An aspartate sits on a strand at the centre of this site, with an isoleucine on one side and a glutamate on the other. It belongs to our target, the double-stranded RNA-binding domain (DRBM) of ribonuclease 3 from Streptococcus thermophilus.

The target sequence: DYKTALQERLQVNGKVDITYTVIDESGPAHAKEFTMQVAVDGKELSTGFGKSKKLAEQAAAKSALEQLGN

The starting antibody Fv: VH: QVQLVESGGGVVQPGRSLRLSCAASGFTFSNHKMHWVRQAPGKGLEWVAVMNARGTYTDYVDSVKGRFTISRDNSKNTLYLQMNRLRAEDTAVYYCARGKYEKIEGSGGDEILSLDVWGQGTTVTVSS VL: DIQMTQSPSSLSASVGDRVTITCRASQGIGNYLGWYQQKPGKAPKRLIYAASNLASGVPSRFSGSGSGTEFTLTISSVQPEDFVTYYCLQYLGDRLTFGGGTKVEIK

In silico complex, binder last:
Amino acid sequence: DYKTALQERLQVNGKVDITYTVIDESGPAHAKEFTMQVAVDGKELSTGFGKSKKLAEQAAAKSALEQLGN
Amino acid sequence: QVQLVESGGGVVQPGRSLRLSCAASGFTFSNHKMHWVRQAPGKGLEWVAVMNARGTYTDYVDSVKGRFTISRDNSKNTLYLQMNRLRAEDTAVYYCARGKYEKIEGSGGDEILSLDVWGQGTTVTVSS
Amino acid sequence: DIQMTQSPSSLSASVGDRVTITCRASQGIGNYLGWYQQKPGKAPKRLIYAASNLASGVPSRFSGSGSGTEFTLTISSVQPEDFVTYYCLQYLGDRLTFGGGTKVEIK
Repeated sequence: DYKTALQERLQVNGKVDITYTVIDESGPAHAKEFTMQVAVDGKELSTGFGKSKKLAEQAAAKSALEQLGN
Repeated sequence: QVQLVESGGGVVQPGRSLRLSCAASGFTFSNHKMHWVRQAPGKGLEWVAVMNARGTYTDYVDSVKGRFTISRDNSKNTLYLQMNRLRAEDTAVYYCARGKYEKIEGSGGDEILSLDVWGQGTTVTVSS
Repeated sequence: DIQMTQSPSSLSASVGDRVTITCRASQGIGNYLGWYQQKPGKAPKRLIYAASNLASGVPSRFSGSGSGTEFTLTISSVQPEDFVTYYCLQYLGDRLTFGGGTKVEIK
């Protein structure tokens, strides 16, 4: 679970505020595409997309982990 | 400060082409759905086209489909409108507008789109 | 496409009057509606989003109400700078539609 892994990585030195927000939603009702942003303490880390908000959140978390390295 | 600046307008004959540009600054352009909206002289506002943040989805008002192409270059923070086979009815001021998803207080956390920032517009005149 | 019928197309008012502008959608659009103000020669400015939420920096005399198919913009006490044109905008889905506009004129 990439969201859980990101939380653990970011909170090594204490609690931080991790937020996921919709930044884009487009396409016909059956084939919607969502883009989610993940931010820590108000600072954008990354974005991700998927066919649901939940999938887009996981993609955003995965991308954030990749930017942070290992 | 958040800013959008359109350019590329001019006077052209029917059947010709123009490419409009919209330079964005002061925000993360790649995180925003973008729109073109036009206004013919003395008339109301008409939505023209949309492109999602990733550049993978577009849609157009029916009167311009097949003639206009919206595009974006996220590395240059620029939105484009390629307008081919221009007609007299395409004469208008063309605005670009930023889409922004806003949280709605008391609505269970849903976000809703709005067009929160607009450029000053660029004028396209199609006349013989 | 969703059609937006805005009324009236123009109205006259005196400073201090209460002004009401309406928009009707051809189908239900929930609260996916905004109100915009446009001064002559200028780009539109956002007043209201999500039917009833006042945008930052907009005077509190502006308010929006409605949901579904019927929406209202109210100016509780019209000021000299408010004698301009107003548009509603629906944004259910990706294809947007403006109402025809309402020009508010000084009586």

Every structure and binding outcome here was computed, and none was measured. Numbering runs sequentially along each chain, and antibody residues are marked heavy or light.

That aspartate, target D24, began in a salt bridge with heavy K33 and a hydrogen bond with the backbone of heavy A53. Heavy Y101 lay along target V22 to E25, while heavy N52, R54 and T56 gathered around target E33. Each round mutated the parent, the best design up to that point.

## Round 1

Heavy T to D at position 28, heavy D to V at position 110 and light D to Y at position 94 scored far below the parent. Light D94 had rested on target S26 and hydrogen-bonded to the G27 backbone, whereas the two heavy residues had only grazed the target. The variant could not be placed reliably, so the cause stayed open.

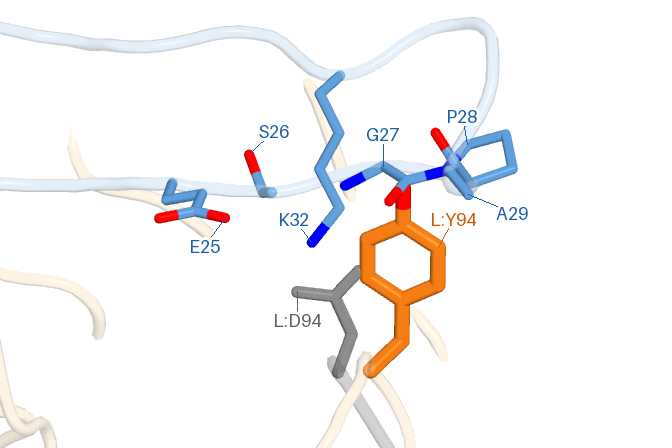
Light D to Y at position 94, overlaid on the parent's pose near target S26 and G27, with the old side chain gray, the new one orange and target residues blue. In every panel, a dashed line is a polar contact in that particular model; some don't hold up in repeat predictions, and the text doesn't count them.

## Round 2

Three heavy mutations, N to A at position 31, N to R at position 52 and Y to F at position 57, also scored far below the parent. The asparagines had hydrogen-bonded to target E44, S26 and E33, and the tyrosine had covered S26 and G27. With no dependable pose, none could be singled out.

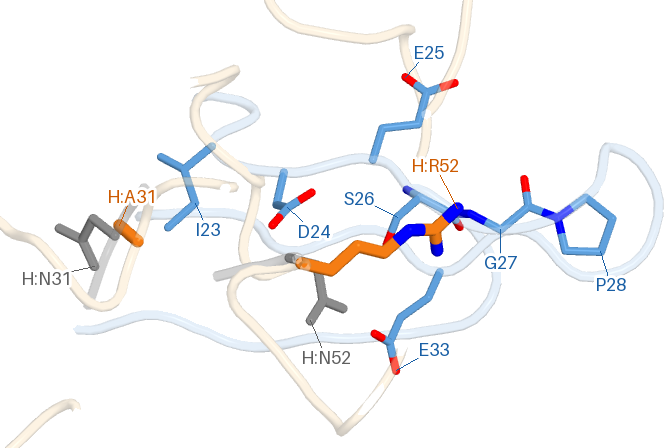
Heavy N to R at position 52 and N to A at position 31, overlaid on the parent's pose near target I23 to P28 and E33.

## Round 3

Heavy A to V at position 53, heavy K to E at position 103 and light Y to K at position 32 scored above the parent. The valine kept alanine's contacts with target D24 and reached I23, while heavy R54 settled against target E33. The other two positions made no lasting contact. A little more hydrophobic surface plausibly helped, though this round did not isolate it. All three were carried forward.

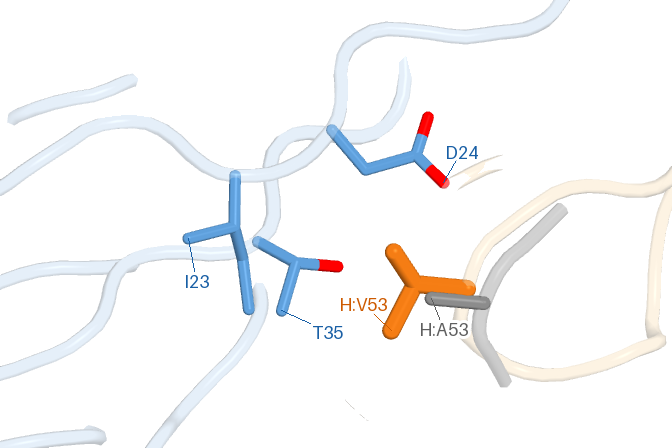
Heavy A to V at position 53, beside target I23, D24 and T35.

## Round 4

Heavy N to S at position 31 with heavy V to Y at position 53 scored far below the parent. Both original residues had touched target I23, and no trustworthy pose emerged without them. Perhaps a ring was too bulky where the heavy backbone approached target D24.

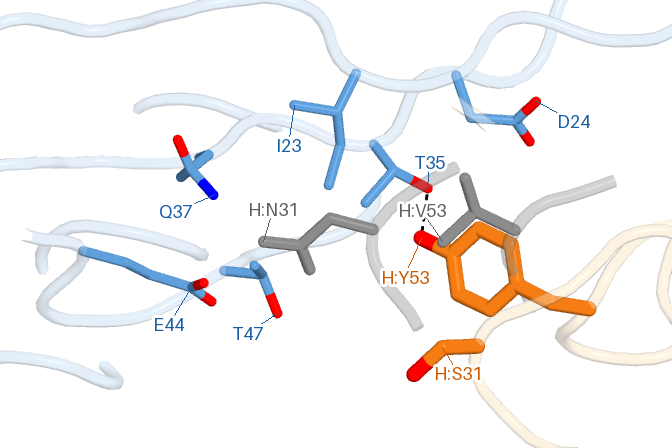
Heavy V to Y at position 53 and N to S at position 31, with target I23, D24 and E44.

## Round 5

A single mutation, heavy G to P at position 108, scored above the parent and was kept. Neither residue held a steady contact, so the interface offered no direct explanation. Proline restricts the backbone and may have steadied the CDR-H3 loop.

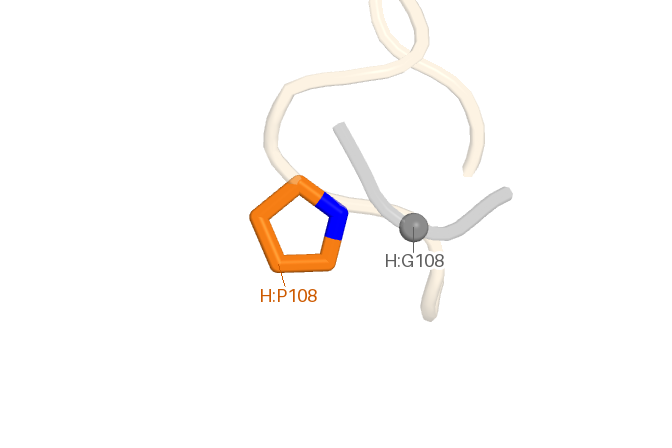
Heavy G to P at position 108, with the old binder overlaid on the new pose and no target residue close enough to draw.

## Round 6

Heavy E to H at position 103 and light Y to T at position 91 together scored above the parent, and both were retained. Neither position engaged the target steadily, before or after, but CDR-H3 changed partners. Heavy D110 took over a salt bridge to target K53 from heavy E111, which now met target T21 and hydrogen-bonded to the V22 backbone. The benefit was presumably indirect.

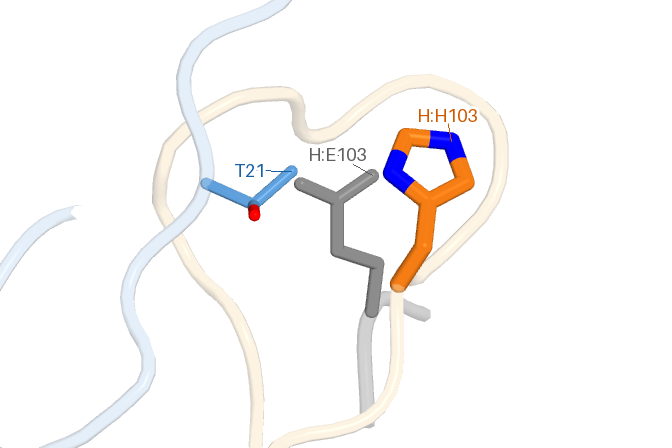
Heavy E to H at position 103, near target T21.

## Round 7

Heavy V to T at position 53 and heavy Y to E at position 101 scored far below the parent. Threonine added a hydrogen bond to target D24. But where tyrosine had spanned V22 to E25, glutamate touched only I23, and heavy K33 lost its salt bridge. I suspect the glutamate, which removed a broad ring and brought negative charge to an acidic strand.

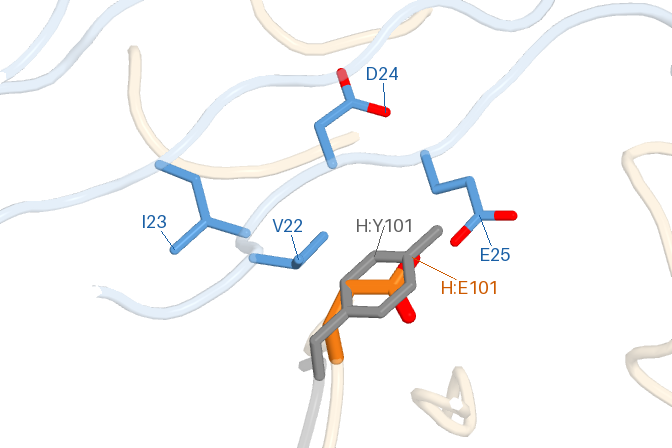
Heavy Y to E at position 101, beside target V22 to E25.

## Round 8

On its own, heavy N to R at position 52 scored far below the parent. Asparagine had hydrogen-bonded to target S26, and arginine formed salt bridges with D24 and E33. That sounds attractive, but heavy R54 and T56 both lost their hold on target E33. The long side chain apparently disrupted its neighbours, so new salt bridges were no guarantee of a gain.

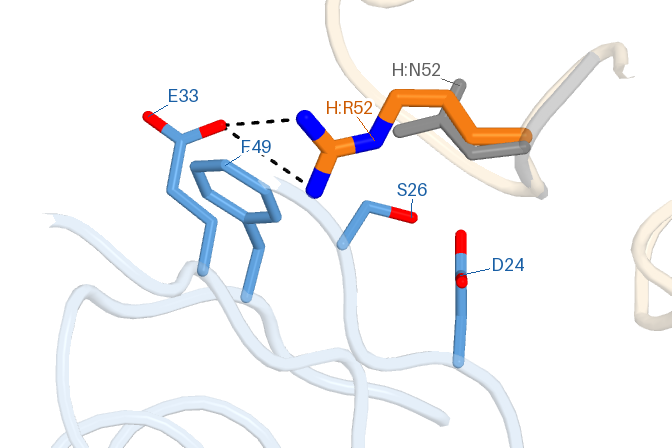
Heavy N to R at position 52, among target D24, S26, E33 and F49.

## Round 9

Pairing heavy N to Y at position 52 with heavy V to A at position 53 scored far below the parent. The old residues had contacted target S26 and D24, and the new pose was too uncertain to read. Alanine had been accommodated in the starting design, which pointed to crowding by the tyrosine.

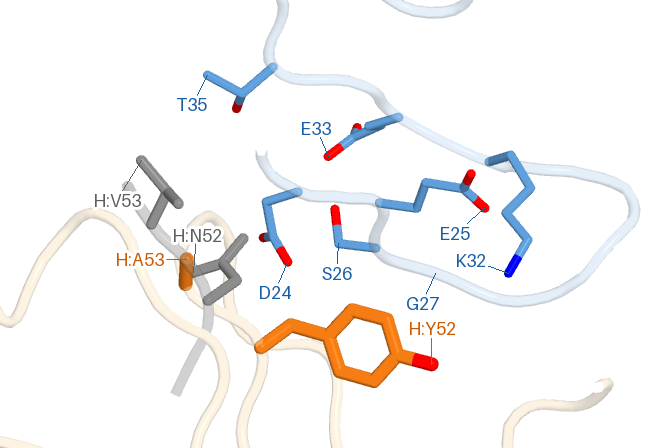
Heavy N to Y at position 52 and V to A at position 53, near target D24 to G27 and E33.

## Round 10

The heavy mutations K to S at position 33, T to Y at position 56 and G to D at position 109 scored far below the parent. Serine only brushed target D24, giving up lysine's salt bridge and its hydrogen bond to the E25 backbone. Tyrosine lost threonine's hydrogen bond to target E33. Heavy position 109 kept its backbone bond to target K53, although heavy D110 lost its salt bridge there. Any of these losses could have contributed.

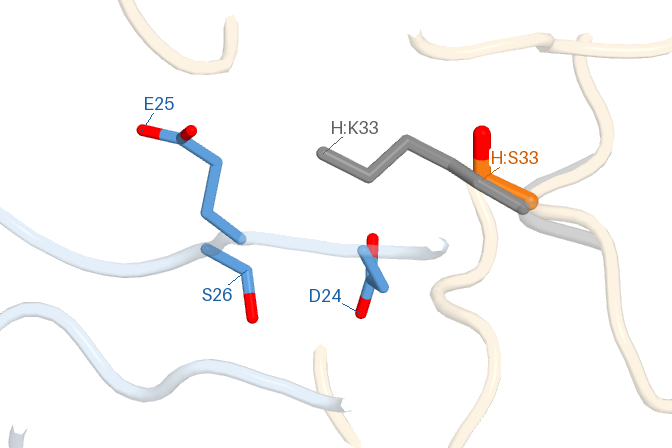
Heavy K to S at position 33, facing target D24, E25 and S26.

## Round 11

Heavy R to N at position 54 scored about level with the parent, which stayed in place. Arginine had paired with target E33 and leaned on F49, while asparagine merely skimmed F49. Meanwhile heavy K33 replaced heavy N52 in bonding to target S26, and heavy V53 reached target T35. The salt bridge seemed dispensable, or these shifts made up for it.

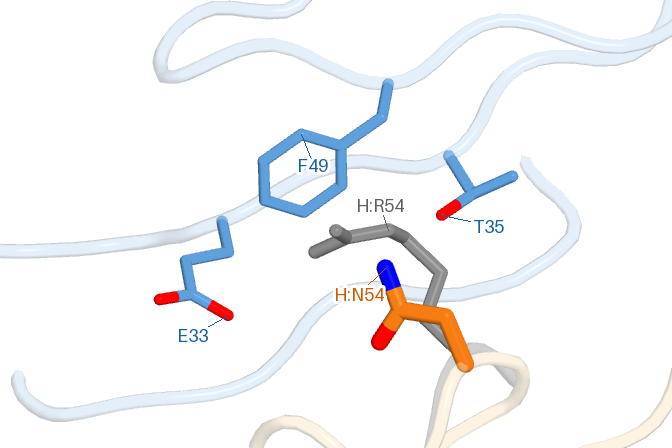
Heavy R to N at position 54, near target E33, T35 and F49.

## Round 12

Heavy V to F at position 53, R to S at position 54 and D to E at position 110 scored far below the parent. The originals had engaged target D24, E33, F49 and K53, but the variant found no convincing pose. As in round 4, a ring at heavy position 53 was a suspect, again without being isolated.

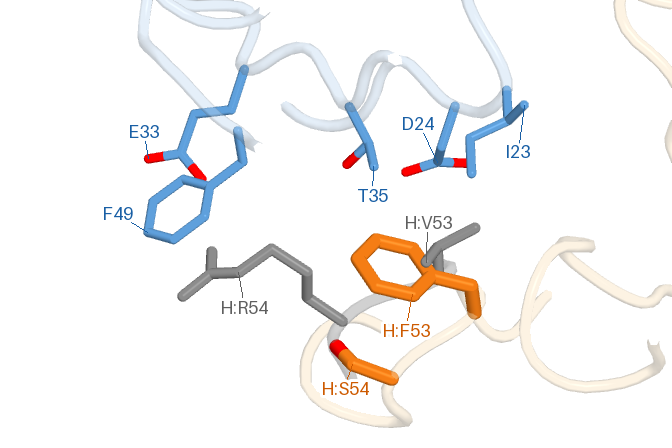
Heavy V to F at position 53 and R to S at position 54, near target I23, D24, E33 and F49.

## Round 13

Heavy N to S at position 31, R to V at position 54 and Y to F at position 101 scored below the parent. Serine still bonded to target E44 but left I23, and valine touched F49 but not E33. Phenylalanine covered I23 to E25, losing V22 and the hydrogen bond to the E25 backbone. The missing hydroxyl may have mattered, though the blame could not be divided.

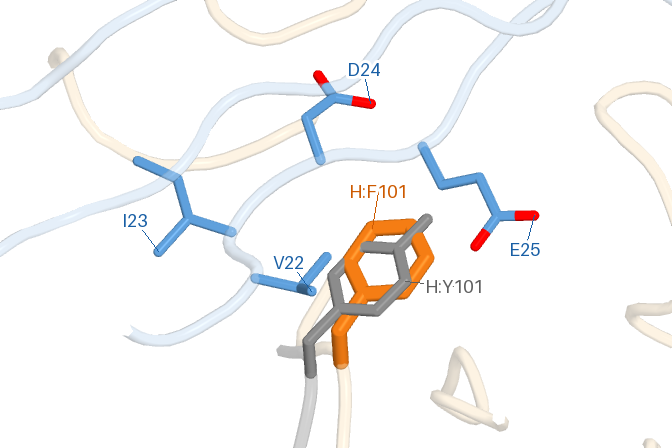
Heavy Y to F at position 101, against target V22 to E25.

## Round 14

Heavy V to A at position 53 combined with heavy R to N at position 54 scored below the parent. Alanine kept the contacts with target D24, and asparagine touched F49 without pairing with E33. Because the asparagine alone had been neutral in round 11, this comparison suggested that valine's extra bulk was useful.

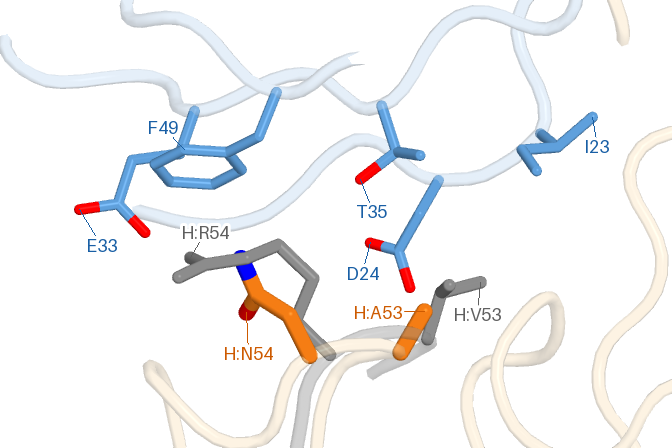
Heavy V to A at position 53 and R to N at position 54, with target I23, D24, T35 and F49.

## Round 15

Heavy Y to H at position 101 scored below the parent. The smaller ring reached only target I23 and D24, losing V22 and E25. Heavy D110 and E111 also lost contacts with target K53, T21 and V22, so tyrosine probably helped position the surrounding loop.

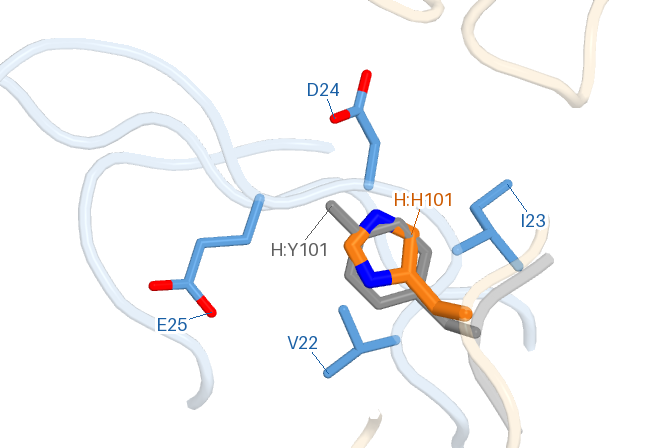
Heavy Y to H at position 101, alongside target V22 to E25.

## What the predictions favor

The best design came from round 6. It carried heavy V53, H103 and P108 with light K32 and T91, had a confidently modelled interface, and scored far above the start.

Its sequence: VH: QVQLVESGGGVVQPGRSLRLSCAASGFTFSNHKMHWVRQAPGKGLEWVAVMNVRGTYTDYVDSVKGRFTISRDNSKNTLYLQMNRLRAEDTAVYYCARGKYEHIEGSPGDEILSLDVWGQGTTVTVSS VL: DIQMTQSPSSLSASVGDRVTITCRASQGIGNKLGWYQQKPGKAPKRLIYAASNLASGVPSRFSGSGSGTEFTLTISSVQPEDFVTYYCLQTLGDRLTFGGGTKVEIK

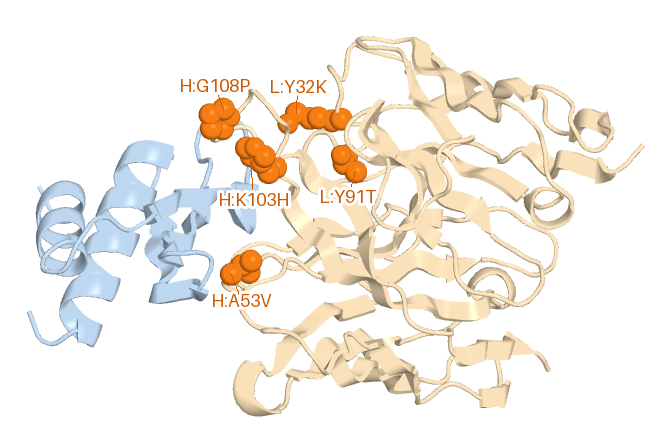
The whole final complex, with the target pale blue, the binder pale orange and side chains that differ from the start as orange spheres.

So what did this target want? The predictions favored tyrosine at heavy position 101, covering target V22 to E25 and hydrogen-bonding to the backbone. At target D24, they favored the positive charge of heavy K33 and a compact hydrophobic valine at heavy position 53. Around target S26 and E33, the best design kept small polar residues, heavy N52 and T56, while heavy position 54 tolerated asparagine.

Heavy N31 and Y57 and light D94 held the edges, though none was tested alone. Proline at heavy position 108 helped without a steady contact, and acidic heavy D110 and E111 met target K53 and the V22 backbone.

For predicted binding, the things to avoid were large side chains at heavy position 52 and replacing heavy Y101. Less certainly, the predictions also argued against rings at heavy position 53 and giving up heavy K33.